# Antibody variants against a Tegunavirus modifier of suppressor tRNAs

The target is the modifier of suppressor tRNAs from Tegunavirus, possibly a single domain of it. The site spans an acidic helix, the following loop and neighboring strands. All structures and outcomes here are computed predictions, not experimental measurements.

Target: MFNREDIVSVVLTQDEFEDILYNPSLTIVQKENTLPGFHLTSLYVYDSPESKKVSYSVYREITVDGAHYYKVR

Starting antibody Fv: VH: EVQLVQSGGGLVKPGGSLRLSCAASGITLSELATSWVRQAPGKGLEWVSVIASRGNTLYADSVKGRFTISRDNSKNTLYLQMNSLRAEDTAVYYCARPDPNYESLNSFAYWGQGTLVTVSS VL: DIQMTQSPSSLSASVGDRVTITCRASQSIYSNLNWYQQKPGKAPKLLIYAASNLQSGVPSRFSGSGSETEFTLTISSLHPDDFATYYCQQSYEVKRVTFGQGTKVEIK

Here is the predicted structure of the unmutated complex.
């Protein structure tokens, strides 16, 4: 279903992911999705506290090969 | 072996200040977010504050403006500066951090031993 | 704030019993729920993360289930080591992590 080749923006480091996750100025909704051999944390970052529009999303993807972090607009 | 060793608690009068310390070994505190969580005597757990790997901070509303979380990377030590203390701040304070290996970064896999802070006239 | 409500507040059980503890969120938190065990005078210990995933080193008699607003911690066969207080914790609100009030499991 999800195809990362169609949605590519910016590869992040773990530190850059944490900069976003714990930024006090950002409004974020977090979702977890766990499947065998795969775990995805999705952060949906909104324009403002009152906005219902997602500005961008950030992902932490865990596979057998390790953790990968990326941002999608 | 990961260890989080806490110090700095004690008895203080309302309006006073204390600084709590949490010295880490077996991990580098600047690599992941680390939190303070407190537990009033006979009560449940309450999240207090977090500092992220590169210094972003968040606070519970009950402590905002009075408490400051910080980290000294050269000493691998987390601090909580507590000012304007109130009776309701009386609690055991724990430092805690997520599991670095796994699916949820917002879970507290490692905990310090706890430090009692008593705010009483 | 997202309020986390546990039930029961306490229960008495015997070794070998199946124990079930419920945690309800005041709004959907999807699967952003953790379970902890705490014994008197000790720091909490992580048991379950992301609703249903067993933390490394935790016995398989512990399991978690649920999503959205209602979550369950189950101990399939209670051991003497399992008499403790259990807490759920949501991490859906990145800026305000909250815990349930706790469930004390006592020996009958």
């Amino acid at each position: 279903m999800f195809n990362r080749e169609d949605i590519v923006s910016v590869v992040l480091t773990q530190d850059e992911f944490e900069d976003i996750l714990y930024n006090p100025s950002l409004t974020i909704v977090q979702k977890e999705n766990t499947l065998p051999g795969f775990h995805l944390t999705s952060l949906y970052v909104y324009d403002s506290p009152e906005s219902k529009k997602v500005s961008y999303s950030v992902y932490r993807e865990i596979t057998v090969d390790g953790a990968h972090y990326y941002k999608v607009r | 072996e990961v260890q989080l060793v806490q110090s700095g608690g004690g008895l203080v009068k309302p309006g006073g200040s204390l600084r709590l310390s949490c010295a880490a070994s077996g991990i580098t505190l600047s690599e992941l977010a680390t939190s303070w969580v407190r537990q009033a005597p006979g009560k449940g757990l309450e999240w207090v504050s977090v500092i992220a790997s590169r210094g972003n901070t968040l606070y519970a509303d009950s402590v905002k403006g009075r408490f400051t979380i910080s980290r000294d990377n050269s000493k691998n030590t987390l601090y909580l500066q507590m000012n304007s203390l109130r009776a309701e701040d009386t609690a055991v304070y724990y430092c805690a951090r997520p599991d670095p290996n796994y699916e949820s970064l917002n879970s507290f896999a490692y905990w310090g031993q706890g430090t009692l802070v008593t705010v009483s006239s | 704030d997202i309020q986390m409500t546990q039930s029961p507040s306490s229960l008495s059980a015997s070794v070998g019993d199946r124990v079930t503890i419920t945690c309800r969120a005041s709004q959907s938190i999807y699967s952003n729920l953790n379970w902890y065990q705490q014994k008197p005078g000790k720091a909490p210990k992580l048991l379950i993360y992301a609703a249903s995933n067993l933390q490394s080193g935790v016995p398989s008699r512990f399991s978690g289930s649920g999503s959205e607003t209602e979550f369950t911690l189950t101990i399939s066969s209670l051991h003497p080591d399992d008499f403790a207080t259990y807490y759920c914790q949501q991490s859906y609100e990145v800026k305000r992590v909250t815990f349930g009030q706790g469930t004390k499991v006592e020996i009958k």

HC and LC mark the antibody's heavy and light chains, each numbered sequentially; residues without a prefix belong to the target. Each variant is made from and compared with the working design, the best so far, initially the starting Fv.

## 1. LC Asn32 to Asp

LC Asn32, in CDR-L1, hydrogen-bonds to the side chain and backbone of Gln30. With Asp, computed binding goes down sharply, and the mutation is dropped. No reliable pose emerges. Asp cannot donate hydrogen bonds and brings a negative charge near Glu32, which this starting interface may be unable to accommodate.

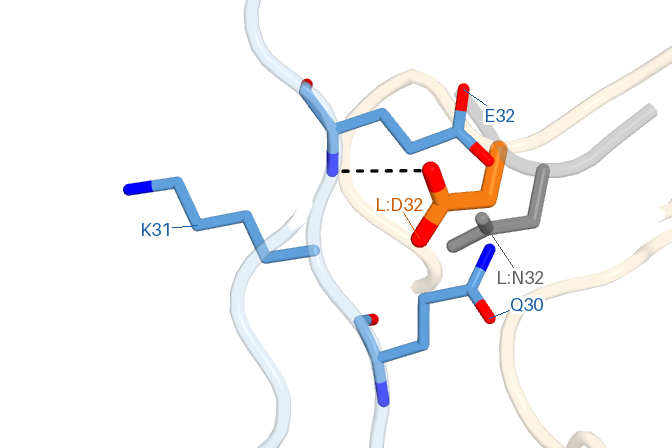
LC Asn32 to Asp near Gln30, Lys31 and Glu32, with the old side chain gray, the new one orange and target residues blue. Only one of the repeated predictions is pictured each time, with dashes for its possible hydrogen bonds; the text follows the consensus of the predictions, so the two can differ.

## 2. HC Ser53 to Thr, Tyr102 to Ala and Glu103 to Tyr

HC Ser53, in CDR-H2, hydrogen-bonds to Asp15 and Glu18. In CDR-H3, the HC Tyr102 backbone bonds to Arg60, and the HC Glu103 backbone to His39 and Arg60. The combination is predicted to impair binding and is discarded. These bonds persist and HC Tyr103 adds packing against Ile62, but the bonds from HC Ala33 to Glu18 and HC Asn106 to Tyr22 disappear. No single mutation can be blamed.

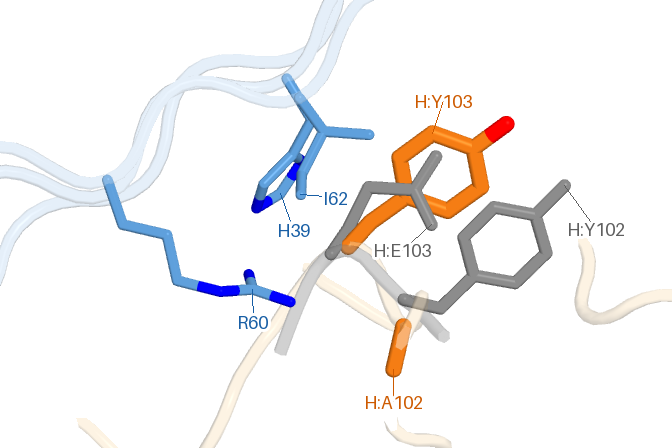
HC Glu103 to Tyr and Tyr102 to Ala, with His39, Arg60 and Ile62.

## 3. HC Tyr102 to Asn

This mutation isolates HC position 102, whose backbone bonds to Arg60. Predicted binding is reduced, so Tyr stays. HC Asn102 only grazes Arg60, and HC Ala33 again loses its bond to Glu18. The substitution may shift the loop's backbone.

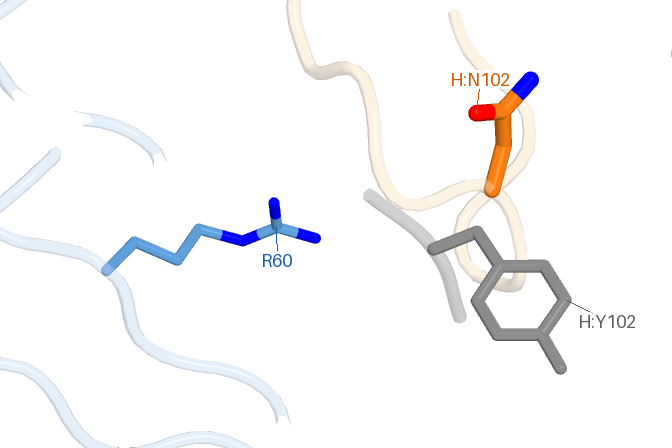
HC Tyr102 to Asn beside Arg60.

## 4. LC Glu93 to Asp

LC Glu93, in CDR-L3, has no persistent target contact. The Asp variant is expected to be a weaker binder and is set aside. Asp makes no lasting contact either, yet backbone bonds from HC Tyr102 to Arg60 and HC Glu103 to His39 vanish, suggesting an indirect effect.

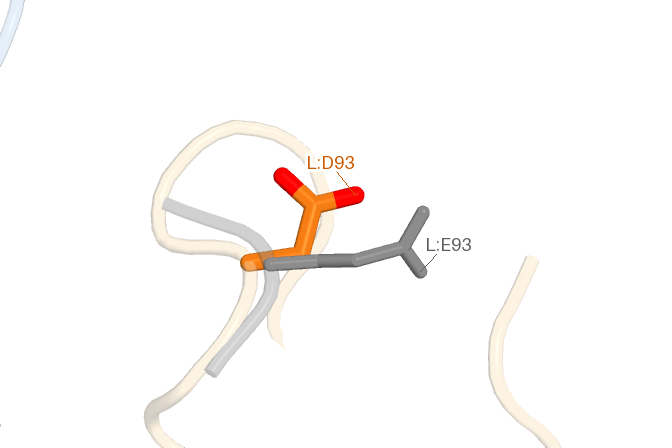
LC Glu93 to Asp, with no target residue close enough to draw.

## 5. HC Leu32 to Thr, Arg54 to Asn and Asn56 to Leu

HC Leu32, in CDR-H1, brushes Gln14 and Glu18. In CDR-H2, HC Arg54 forms a salt bridge with Asp19, while HC Asn56 bonds to the Asp19 backbone and rests against Tyr22. Predicted binding is essentially unchanged, and the working design stands. HC Asn54 hydrogen-bonds to Asp15, Glu18 and Asp19, HC Leu56 lies against Asp19 and Tyr22, and HC Thr32 makes no stable contact. The new bonds may offset the lost salt bridge and CDR-H1 contacts.

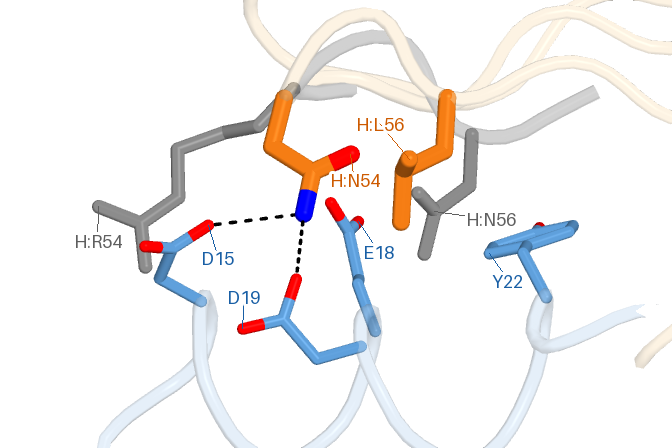
HC Arg54 to Asn and Asn56 to Leu near Asp15, Glu18, Asp19 and Tyr22, with the old binder superimposed on the new pose.

## 6. HC Ser30 to Leu, HC Ser53 to Asp and LC Asn32 to Asp

HC Ser30, in CDR-H1, makes no lasting contact; HC Ser53 bonds to Asp15 and Glu18, and LC Asn32 to Gln30. A large predicted loss rules the set out. The complex cannot be placed with confidence. LC Asp32 alone has that effect in variant 1, and HC Asp53 could add repulsion from the acidic helix.

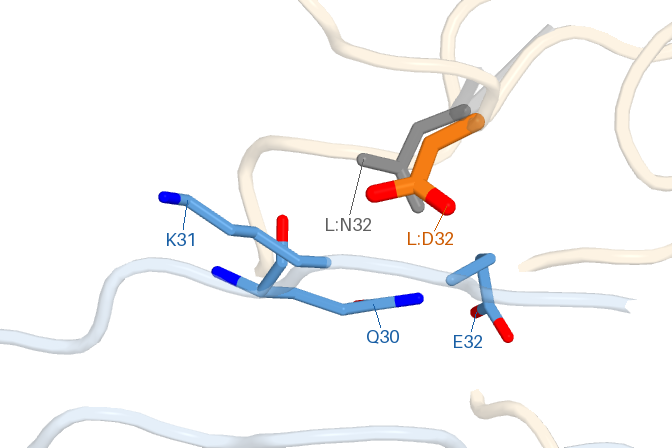
LC Asn32 to Asp near Gln30, Lys31 and Glu32, with the variant superimposed on the earlier pose.

## 7. LC Ser31 to Gly

LC Ser31, in CDR-L1, lightly touches Glu32. Computed binding goes down, and Ser is retained. Gly loses this marginal contact and may also make the loop more flexible.

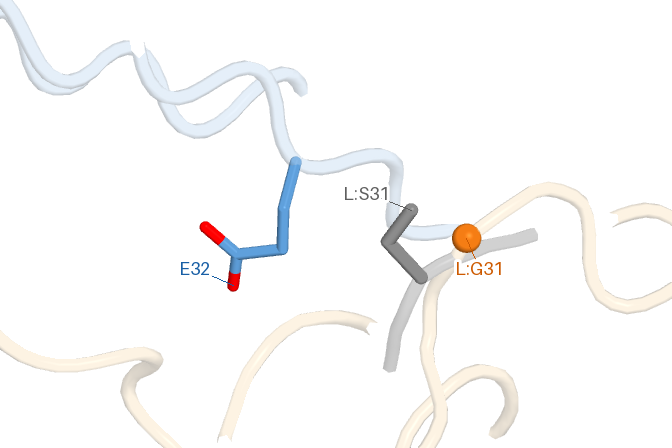
LC Ser31 to Gly near Glu32.

## 8. HC Leu32 to Ile, HC Pro100 to Ala and LC Lys95 to Gln

HC Leu32 skims Gln14 and Glu18, and HC Pro100, in CDR-H3, skims Arg60. LC Lys95, in CDR-L3, bonds to the backbones of Pro24 and Leu26. Predicted binding is improved, and all three mutations enter the working design.

LC Gln95 bonds to the backbones of Leu21, Asn23 and Leu26, while LC Val94 gains a backbone bond with Ile28. HC Ile32 remains peripheral and HC Ala100 has no consistent contact. An amide, able to donate and accept hydrogen bonds, plausibly suits the target loop, although its contribution is not isolated.

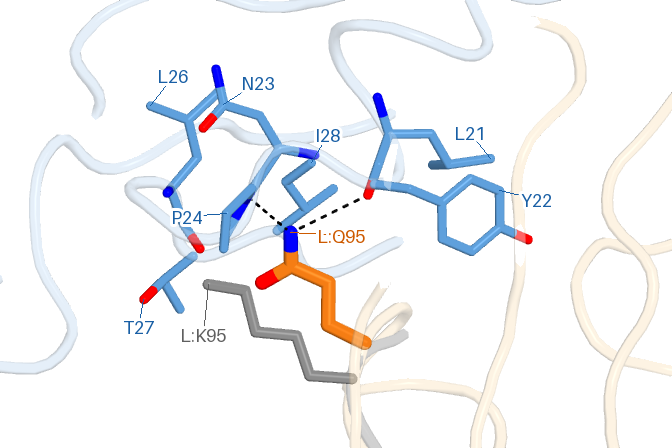
LC Lys95 to Gln beside the target segment from Leu21 to Ile28.

## 9. HC Ala52 to Met

HC Ala52, in CDR-H2, sits against Tyr22. Met is predicted to impair binding severely and is rejected. No dependable pose is found, probably because the longer side chain lacks room against the helix.

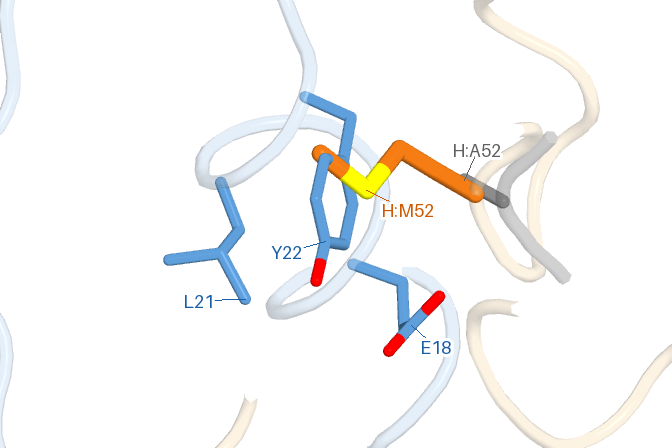
HC Ala52 to Met near Glu18, Leu21 and Tyr22, with the variant superimposed on the earlier pose.

## 10. HC Arg54 to His

HC Arg54 lies against Asp15 and pairs with the charge of Asp19. With His, computed binding goes down steeply, so Arg remains. His still touches Asp15, but a hydrogen bond replaces the salt bridge, and HC Asn56 loses its bond to the Asp19 backbone. Charge may be only part of the explanation, since neutral Asn, with more hydrogen bonds and two accompanying mutations, is tolerated in variant 5.

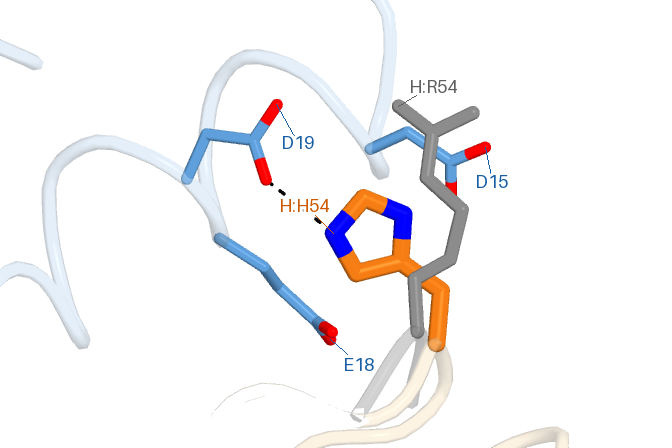
HC Arg54 to His near Asp15, Glu18 and Asp19, with the old binder superimposed on the new pose.

## 11. HC Asn106 to Val

HC Asn106, in CDR-H3, now makes only slight contact with Tyr22. Val gives a predicted gain and joins the working design. It too only grazes Tyr22, but bonds appear from HC Ser53 to Glu18, LC Ser91 to Gln30 and LC Gln95 to the Ile28 backbone, while two backbone bonds are lost. Replacing an underused polar group may help the surrounding loops settle.

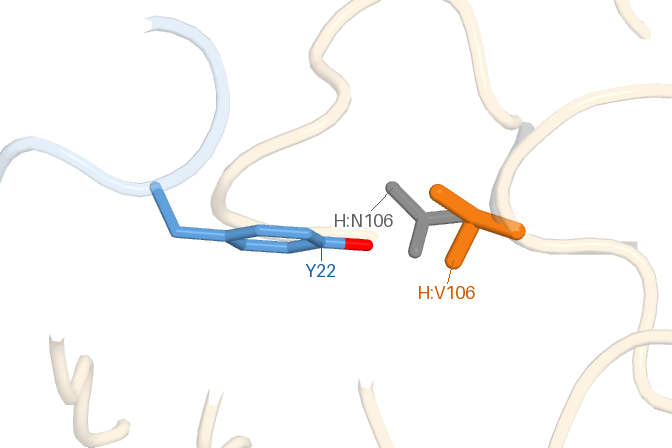
HC Asn106 to Val near Tyr22.

## 12. HC Glu31 to Gln

HC Glu31, in CDR-H1, bonds to Gln14 through its backbone. Computed binding stays about level, and Glu is kept. Gln preserves the bond, suggesting that side-chain charge matters little here.

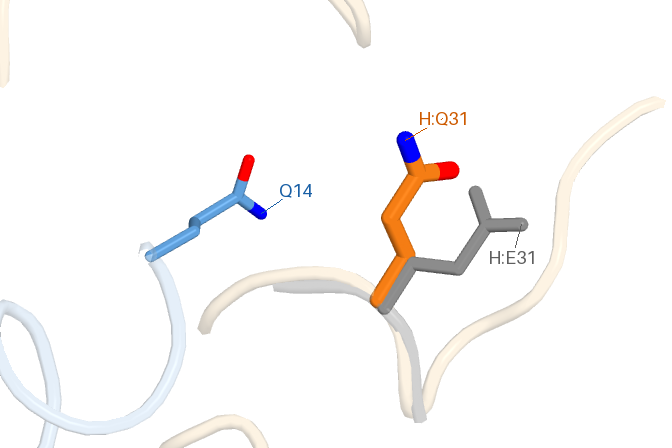
HC Glu31 to Gln beside Gln14.

## 13. LC Val94 to Pro

LC Val94, in CDR-L3, nestles against Leu21, Ile28 and Gln30. The Pro variant is expected to be a stronger binder and becomes the working design. Pro keeps these contacts and adds Val29, while bonds from HC Tyr102 to Arg60 and LC Asn32 to Gln30 return. Its ring probably fits this largely nonpolar patch and stiffens the loop.

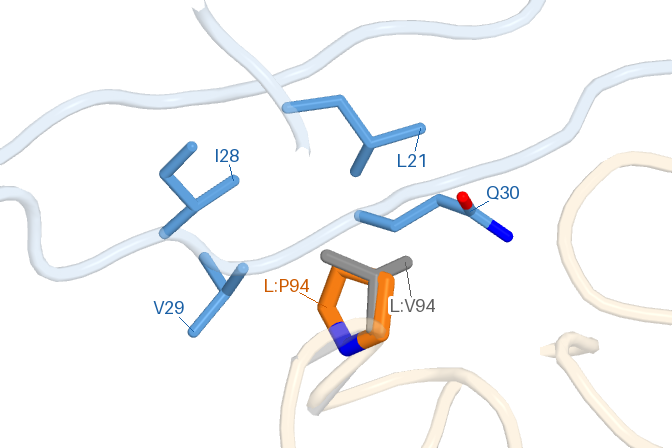
LC Val94 to Pro with Leu21, Ile28, Val29 and Gln30.

## 14. HC Thr57 to Ser, HC Tyr102 to Ser and LC Tyr49 to Leu

HC Thr57, in CDR-H2, brushes Tyr22 and Pro24. HC Tyr102 touches Gln14 and bonds to Arg60, and framework residue LC Tyr49 rests on His39. Predicted binding is about the same, and none is adopted. HC Ser57 stays peripheral, HC Ser102 keeps the backbone bond, and LC Leu49 loses His39. Both aromatic rings appear dispensable in this combination.

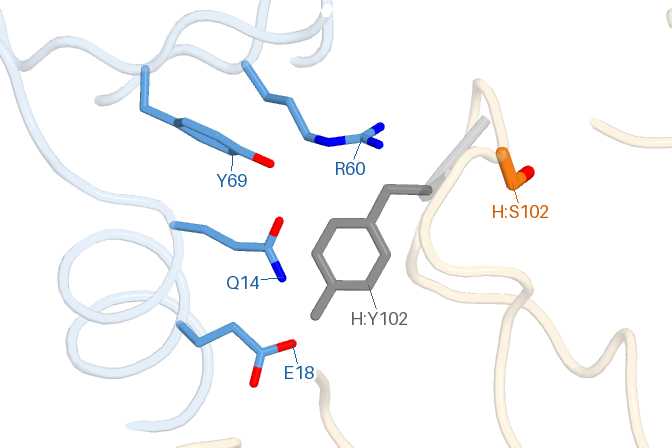
HC Tyr102 to Ser with Gln14, Glu18, Arg60 and Tyr69.

## 15. LC Asn32 to Asp

In the current working design, LC Asn32 both packs against and hydrogen-bonds to Gln30. This time Asp leaves predicted binding roughly unchanged, and Asn stays. Asp contacts Lys31 and bonds to the Glu32 backbone, despite the nearby like charge. The mutations acquired since variant 1 may anchor the complex well enough to allow this rearrangement.

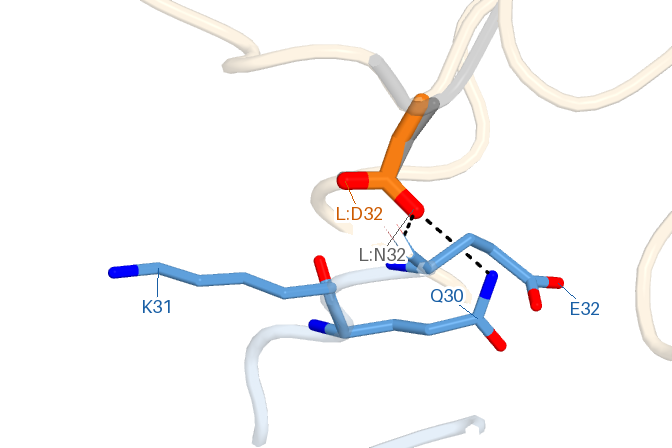
LC Asn32 to Asp with Gln30, Lys31 and Glu32.

## 16. HC Val106 to Asn, LC Pro94 to Val and LC Gln95 to Lys

These mutations restore three starting residues. HC Val106 lightly touches Leu21, Tyr22 and Gln30; LC Pro94 covers Leu21 and Ile28 through Gln30; LC Gln95 bonds to the backbones of Leu21, Asn23 and Leu26. The result is a large predicted loss, and the working design is retained. LC Val94 packs against only Leu21 and Gln30, LC Lys95 shifts toward Pro24, and LC Asn32 and LC Ser91 lose bonds to Gln30. The three positions appear important collectively, and HC Ile32 and HC Ala100 do not compensate.

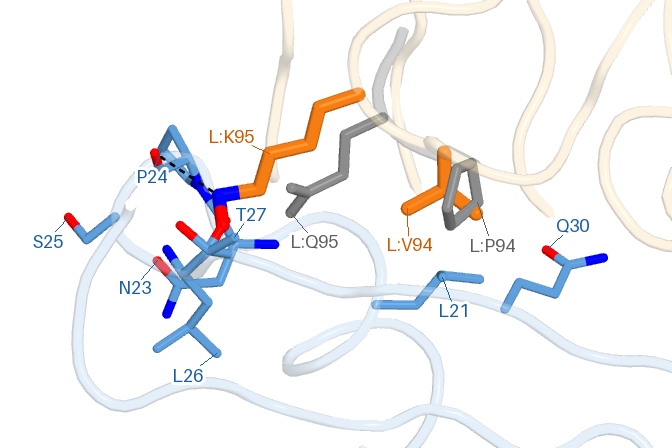
LC Gln95 to Lys and Pro94 to Val with Leu21, Asn23 through Thr27, and Gln30.

## Final design and target preferences

The best design is variant 13, carrying HC Ile32, HC Ala100, HC Val106, LC Pro94 and LC Gln95. Its interface is modelled confidently, and its predicted binding is greatly improved over the start.

Final Fv: VH: EVQLVQSGGGLVKPGGSLRLSCAASGITLSEIATSWVRQAPGKGLEWVSVIASRGNTLYADSVKGRFTISRDNSKNTLYLQMNSLRAEDTAVYYCARPDANYESLVSFAYWGQGTLVTVSS VL: DIQMTQSPSSLSASVGDRVTITCRASQSIYSNLNWYQQKPGKAPKLLIYAASNLQSGVPSRFSGSGSETEFTLTISSLHPDDFATYYCQQSYEPQRVTFGQGTKVEIK

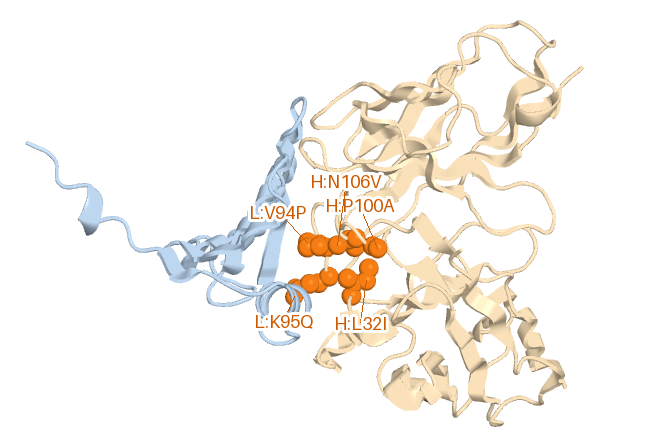
The final complex, with the target pale blue, the binder pale orange and side chains differing from the start as orange spheres.

Along the helix, the predictions favor a small residue at HC position 52 against Tyr22, flanked by HC Ala33, HC Val50 and HC Leu58. Asp15, Glu18 and Asp19 are served by hydrogen-bond donors and a complementary charge, supplied by HC Ser53, HC Arg54 and HC Asn56. CDR-H3 meets His39 and Arg60 mainly through its backbone, with HC Leu105 packing against Phe17 and Arg60 and nonpolar Val preferred to Asn at HC position 106.

On the light chain, the predictions favor rigid, nonpolar LC Pro94 against Leu21, Ile28 and Val29, alongside an amide at LC position 95 for the target loop's backbone and polar partners for Gln30 at LC positions 32 and 91. They disfavor Met at HC position 52, His at HC position 54 and, in the starting background, Asp at LC position 32. Peripheral residues also warrant care, since both LC Ser31 to Gly and LC Glu93 to Asp reduce predicted binding.